Designing a nanobody against the GIY-YIG domain of UvrC

The nanobody covers a surface of helices, strands and loops, where hydrophobic side chains lie among charged ones. This surface belongs to the GIY-YIG domain of UvrABC system protein C from Leptospira borgpetersenii serovar Hardjo-bovis.

Target sequence: ISPGCYLWKSRKGEVLYIGKAKNLDKRVRNYLKENHPDIKTRALQKEIFDLDWIATGTEKEALILEATLIKKHNPRFNV

Starting nanobody: QVQLVESGGGSVQAGGSLRLSCAASGRTFSIFAMAWFRQAPGKERENVAVIFLRTGITYYAESVKGRFTISRDNAKNTVYLQMNSLKPEDTAVYYCAAYENSRDSSSDSGFDIYWGQGTQVTVSS

Predicted structure:
Amino acid sequence: ISPGCYLWKSRKGEVLYIGKAKNLDKRVRNYLKENHPDIKTRALQKEIFDLDWIATGTEKEALILEATLIKKHNPRFNV
Amino acid sequence: QVQLVESGGGSVQAGGSLRLSCAASGRTFSIFAMAWFRQAPGKERENVAVIFLRTGITYYAESVKGRFTISRDNAKNTVYLQMNSLKPEDTAVYYCAAYENSRDSSSDSGFDIYWGQGTQVTVSS
Repeated sequence: ISPGCYLWKSRKGEVLYIGKAKNLDKRVRNYLKENHPDIKTRALQKEIFDLDWIATGTEKEALILEATLIKKHNPRFNV
Repeated sequence: QVQLVESGGGSVQAGGSLRLSCAASGRTFSIFAMAWFRQAPGKERENVAVIFLRTGITYYAESVKGRFTISRDNAKNTVYLQMNSLKPEDTAVYYCAAYENSRDSSSDSGFDIYWGQGTQVTVSS
């Protein structure tokens, strides 16, 4: 599986959080864990409805894309 | 108020295939994702595959990639797990799960999970 960036979206289509992952399958399954210890993640879980993914060729490209997407969308759940 | 009913389990020889089904009923409007989990004796339950229902996008555990396929039929509120190239290590009780956003702040989670009763899959060598 390739590296890339993921975008968590609400039912209404708002981009809630943007991250990067080397293994998206593992990252998604971790986000869907019950009783997640991180309080911000639990708040995100209450709103997620869709996930988008943009694959990149390298991890460095994913890092650059993540920064670009965060600037573009200014998601509520990113710092 | 979501009910999940699994079917399709059984016994098969290694290298064989099985297709599991999970039909959802009740208040399914708020379900955003469904998943298959499995639990072998003496082991923790593990997530095997996830599908997001609106987009159809899927995610898998490494141990089943390339062999298992999760899919959906939104008209029937049903998800499937096609299991190919089965190995004895795949022997487990398989559970269907559905994820719903929790608006009423369930105490420990940002969403509610509904579980089926499970269906046994046995792969003999």

Residues are numbered sequentially along each chain, without an antibody numbering scheme. All structures and outcomes here are computed, not measured. Each round makes one swap in the current lead, the best design so far.

1. Binder Gly110, in CDR3, shares a backbone-to-backbone hydrogen bond with target Lys46. How does G110Y stack up against the starting design on predicted binding? Far behind it. No reliable pose emerges, perhaps because a large ring cannot fit where the backbones meet.

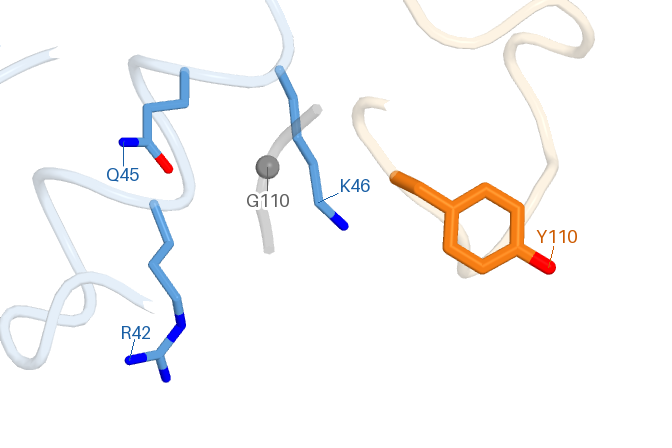
G110Y laid onto the earlier design's pose near target Arg42, Gln45 and Lys46, with the old residue gray, the new one orange and target residues blue. Throughout, dashed lines are the polar contacts of just the one model drawn; a bond that most other predictions lack is treated as absent in the text.

2. Binder Ser107, in CDR3, has no steady contact with the target. Does S107G give better predicted affinity than the current lead? No, poorer. The glycine grazes target Lys46, and binder Arg54 gains a hydrogen bond to the backbone of target Ser10. These contacts do not explain the decline; glycine may loosen the loop.

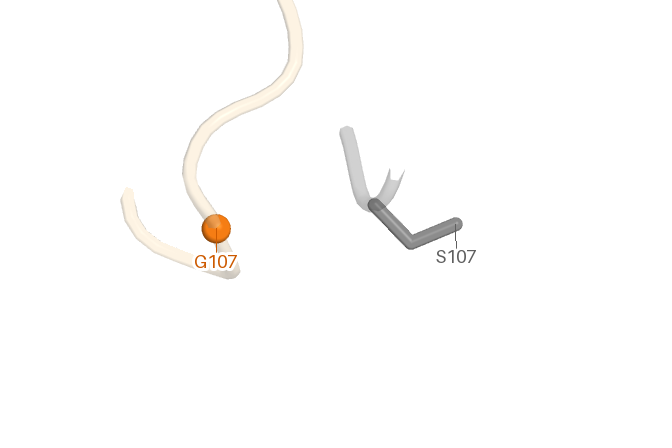
S107G, with the old binder laid onto the new pose and no target residue close enough to draw.

3. Would the binder be expected to bind better or worse after G110D, which replaces the glycine bonded to target Lys46? Much worse. The complex cannot be modelled with confidence. Aspartate might complement the nearby lysine, but room or backbone shape probably matters more than charge.

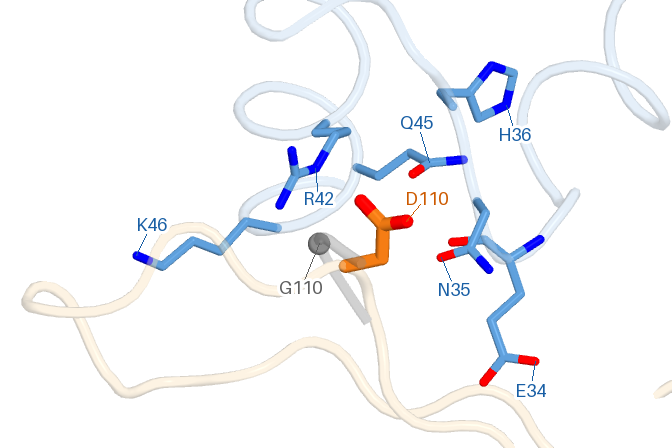
G110D near target Glu34, Arg42, Gln45 and Lys46.

4. Binder Ile113, in CDR3, rests against target Glu34. How does I113N compare with the current lead on predicted binding? It falls far behind, with no dependable pose. A polar amide may be a poor substitute for isoleucine's hydrophobic packing.

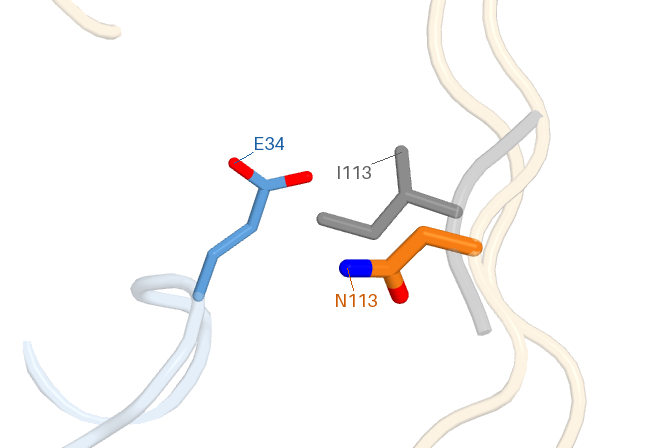
I113N beside target Glu34.

5. Binder Ile57, in CDR2, only brushes target Leu51. Does I57K improve predicted affinity? Yes, and it joins the current lead. Lys57 hydrogen-bonds to the backbone of target Leu51 and forms a salt bridge with target Asp52. Its long, positive side chain seems to reach polar partners that isoleucine cannot use.

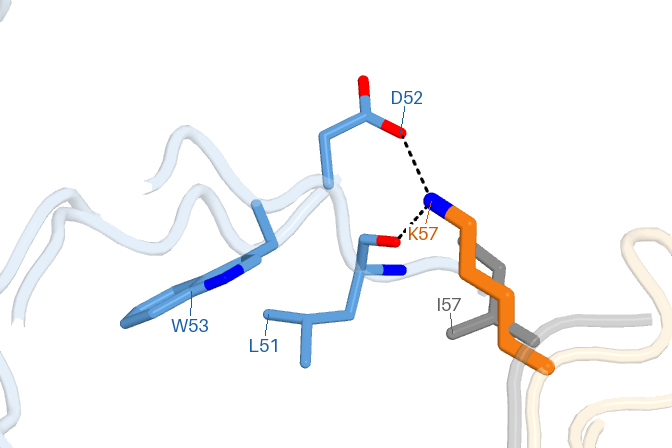
I57K beside target Leu51, Asp52 and Trp53.

6. Binder Phe111, in CDR3, lies against target Leu32, Lys33 and Gln45. Is binding predicted to be better or worse after F111Y? Much worse. Tyr111 still touches target Leu32 and Gln45 and adds hydrogen bonds to the backbone of target Tyr31, Leu32 and Lys33. Binder Tyr99 and Gly110 also gain bonds, but binder Lys57 loses both of its own, and binder Ser107 loses one to target Lys46. Accommodating the hydroxyl may shift the binder at a cost elsewhere.

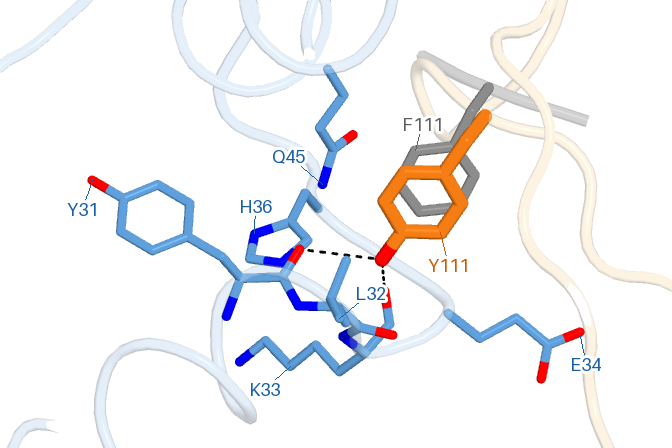
F111Y among target Tyr31, Leu32, Lys33 and Gln45.

7. In the current lead, the backbone of binder Ser107 hydrogen-bonds to target Lys46. How does S107G stack up here on predicted binding? Far behind. The glycine merely skims target Arg42. Binder Asp104 picks up a backbone bond to target Lys46, while binder Asp108 loses one to target Arg42, suggesting that a more flexible loop rearranges.

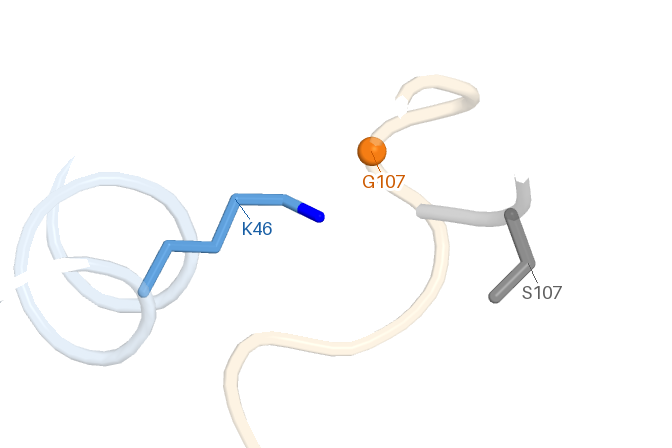
S107G near target Lys46, with the old binder laid onto the new pose.

8. Does I113S, replacing the isoleucine that meets target Glu34, raise predicted affinity? No, it lowers it sharply and leaves the pose uncertain. Like asparagine, serine probably lacks the nonpolar bulk needed for packing here.

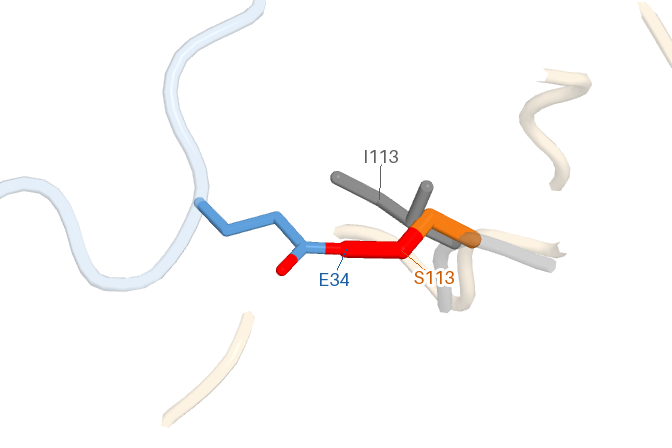
I113S beside target Glu34.

9. Binder Asn101, in CDR3, hydrogen-bonds to the backbone of target Gln45 and Ile48 and leans on target Lys46. Would modelled binding be better or worse after N101F? Much worse, with no trustworthy pose. A phenyl ring cannot make the amide's hydrogen bonds and may also crowd the site.

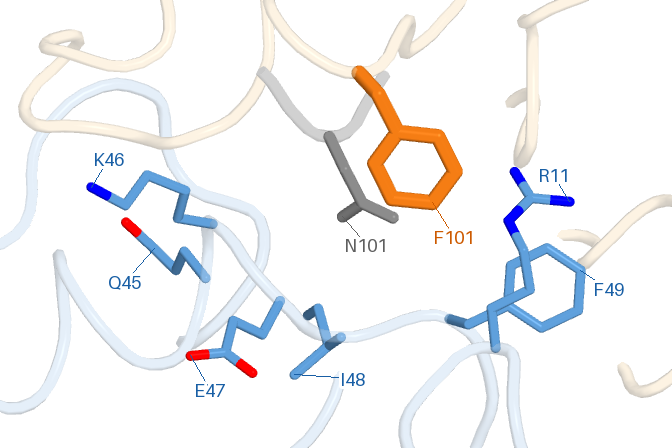
N101F near target Gln45, Lys46, Ile48 and Phe49.

10. Binder Tyr59, in CDR2, covers target Leu24, Asp25, Val28 and Leu51. Where does Y59R stand against the current lead on predicted binding? Far behind it. Arginine keeps the first three contacts, trades target Leu51 for Trp53 and forms a salt bridge with target Asp25. Binder Phe52, Thr55 and Lys57 gain contacts, while binder Arg54 loses its salt bridge with target Asp50. This largely hydrophobic patch seems to suit a ring better than a charge.

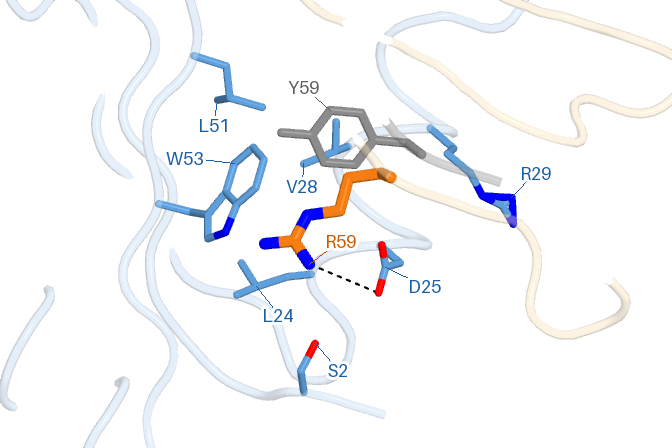
Y59R among target Leu24, Asp25, Val28, Leu51 and Trp53.

11. Binder Thr55, in CDR2, hardly reaches target Asp50. Does T55H give better predicted affinity? Yes, far better, and the current lead now carries it alongside I57K. His55 hydrogen-bonds to target Asp50, which loses its salt bridge with binder Arg54. In CDR3, a backbone bond to target Lys46 passes from binder Ser107 to Asp104, and binder Gly110 gains one to target Gln45. Histidine's longer reach to the carboxylate plausibly helps, though these shifts may contribute.

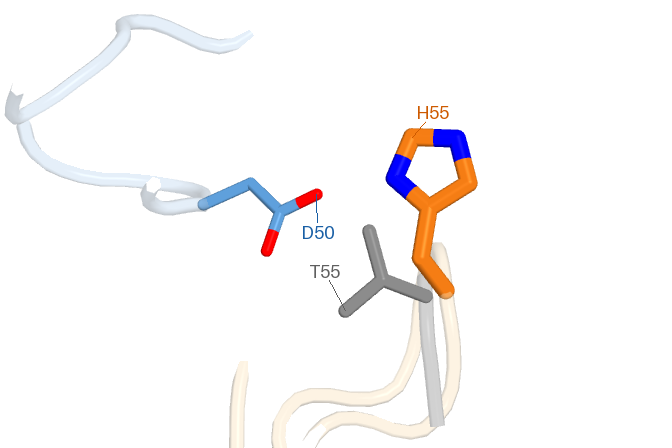
T55H beside target Asp50.

12. The backbone of binder Gly110 now bonds to both target Gln45 and Lys46. Should G110N make predicted binding better or worse? Much worse, and no convincing pose is found. Aromatic, acidic and neutral polar replacements all fare alike, suggesting that this spot needs glycine's small size or backbone freedom.

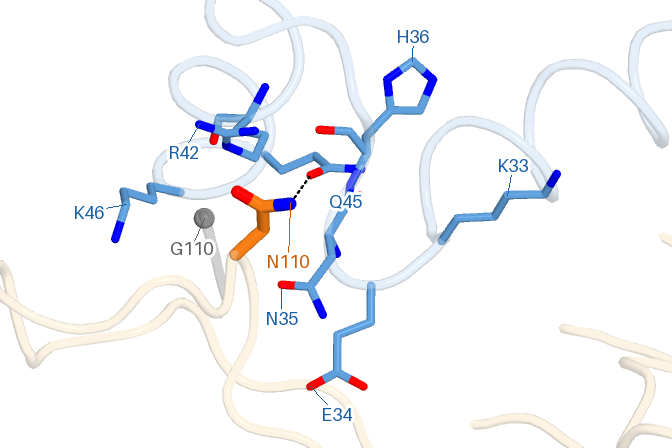
G110N near target Glu34, Arg42, Gln45 and Lys46.

13. Binder Tyr99, in CDR3, presses on target Leu32. How does Y99S measure up to the current lead on predicted binding? It trails far behind, without a reliable pose. Serine presumably cannot supply the ring's broad packing surface.

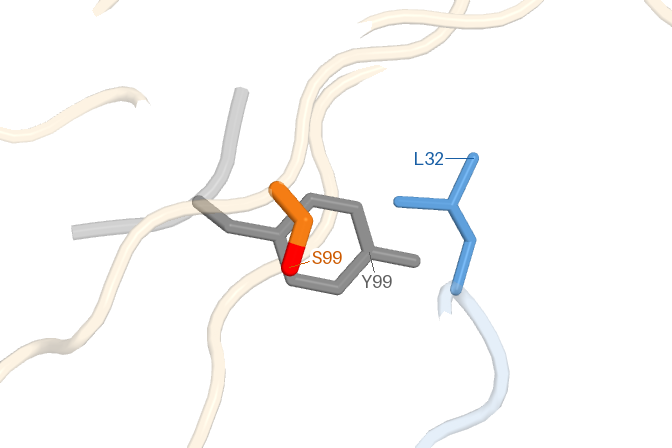
Y99S beside target Leu32.

14. Does Y99M, another swap of the tyrosine on target Leu32, improve predicted affinity? No, it is far poorer. Methionine still meets that leucine, but the framework's Asn47 loses both hydrogen bonds to target Arg29. Hydrophobic contact alone seems insufficient, and the rigid ring may help seat the binder.

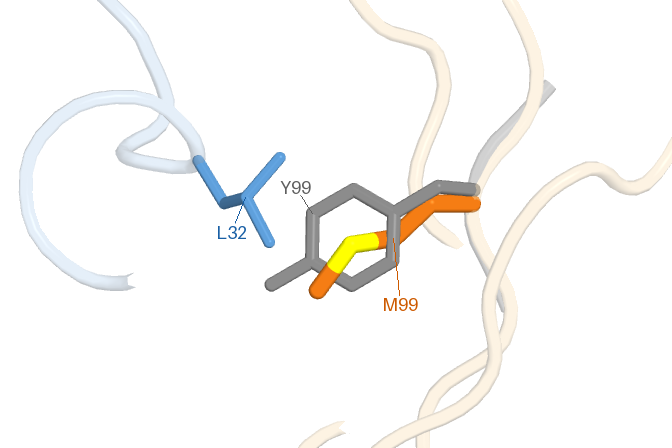
Y99M beside target Leu32.

15. Binder Phe29, in CDR1, only grazes target Arg11 in the current lead. Would predicted binding be better or worse after F29H? Neither, it should be similar, so the swap is not kept. Histidine touches that arginine just as lightly, suggesting a peripheral position.

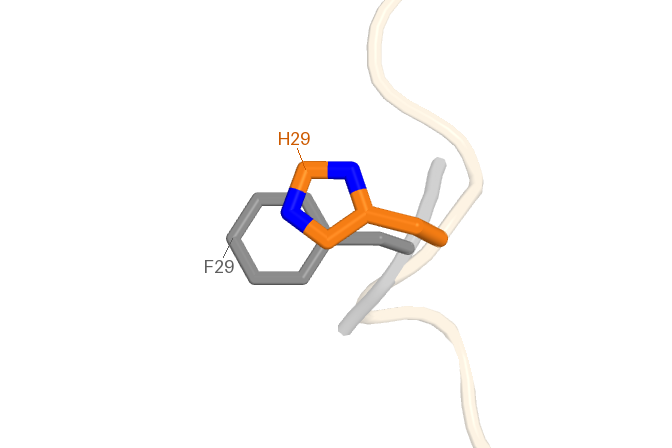
F29H, with no target residue close enough to draw.

16. Binder Ser109, in CDR3, brushes target Arg42, Gln45 and Lys46. How does S109N stack up on predicted binding? Roughly level, and the current lead stays. Asparagine skims target Asn35 and Lys46. Binder Ser107 regains its bond to target Lys46 and binder Phe111 meets target Lys33, while binder Gly110 loses its bond to target Gln45. These changes may cancel out.

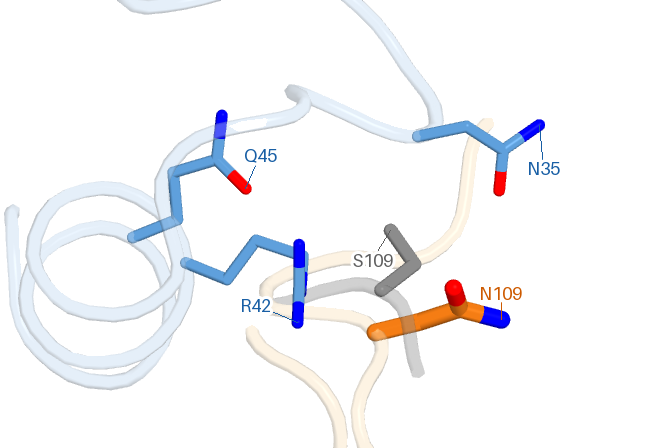
S109N near target Asn35, Arg42 and Gln45.

17. Binder Ser107 now makes only slight contact with target Lys46. Does S107N give better predicted affinity? No, about equal, and it is not carried forward. Asn107 bonds to that lysine through its backbone, as serine can. Loop shape may matter more here than which small polar side chain is present.

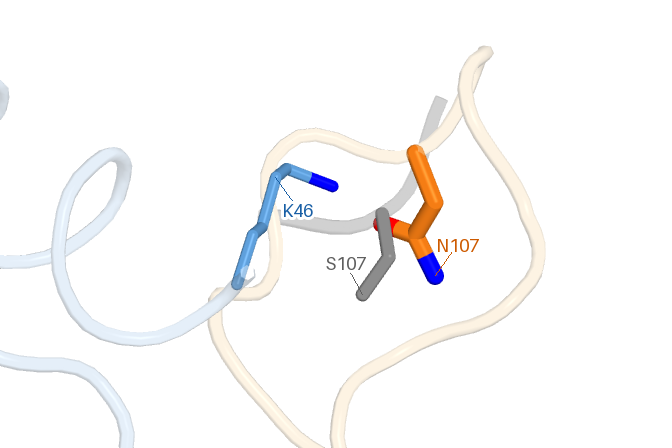
S107N beside target Lys46.

The best design overall carries T55H and I57K. It has a confidently modelled interface and is predicted to bind far better than the starting nanobody.

Final nanobody: QVQLVESGGGSVQAGGSLRLSCAASGRTFSIFAMAWFRQAPGKERENVAVIFLRHGKTYYAESVKGRFTISRDNAKNTVYLQMNSLKPEDTAVYYCAAYENSRDSSSDSGFDIYWGQGTQVTVSS

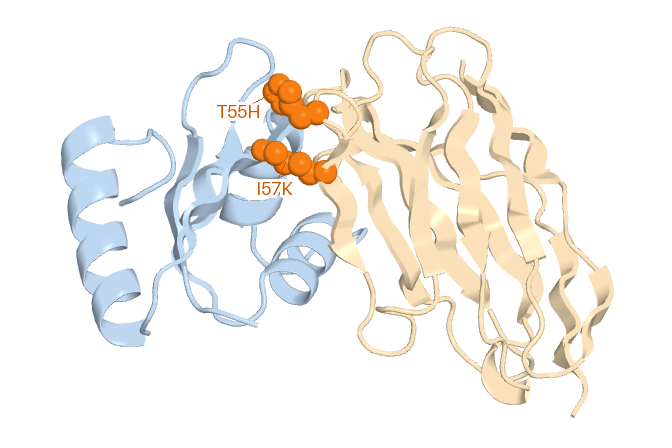
The whole final complex, with the target pale blue, the binder pale orange and the T55H and I57K side chains as orange spheres.

The predictions favor a hydrophobic center with polar partners around it. Target Leu32 is covered by binder Phe32, Val50, Phe52, Tyr99 and Phe111, and the patch at target Leu24, Val28 and Leu51 by binder Tyr59. Of these, the three tested positions prefer their original rings: tyrosine at 59 and 99, phenylalanine at 111. The acidic stretch at target Asp50 and Asp52 favors CDR2 side chains that can reach it, histidine at 55 and lysine at 57.

Along target Gln45 to Ile48, the models favor backbone hydrogen bonding, supported by an amide at binder 101 and glycine at 110, while nearby binder 113 prefers hydrophobic isoleucine. Framework contacts with target Asp25 and Arg29 also form part of the interface, though no swap tests them directly. Binder positions 29, 107 and 109 tolerate modest changes. The predictions argue against any side chain at 110, glycine at 107, a bulky ring at 101, small polar residues at 113, and trading established aromatic packing for extra hydrogen bonds or salt bridges.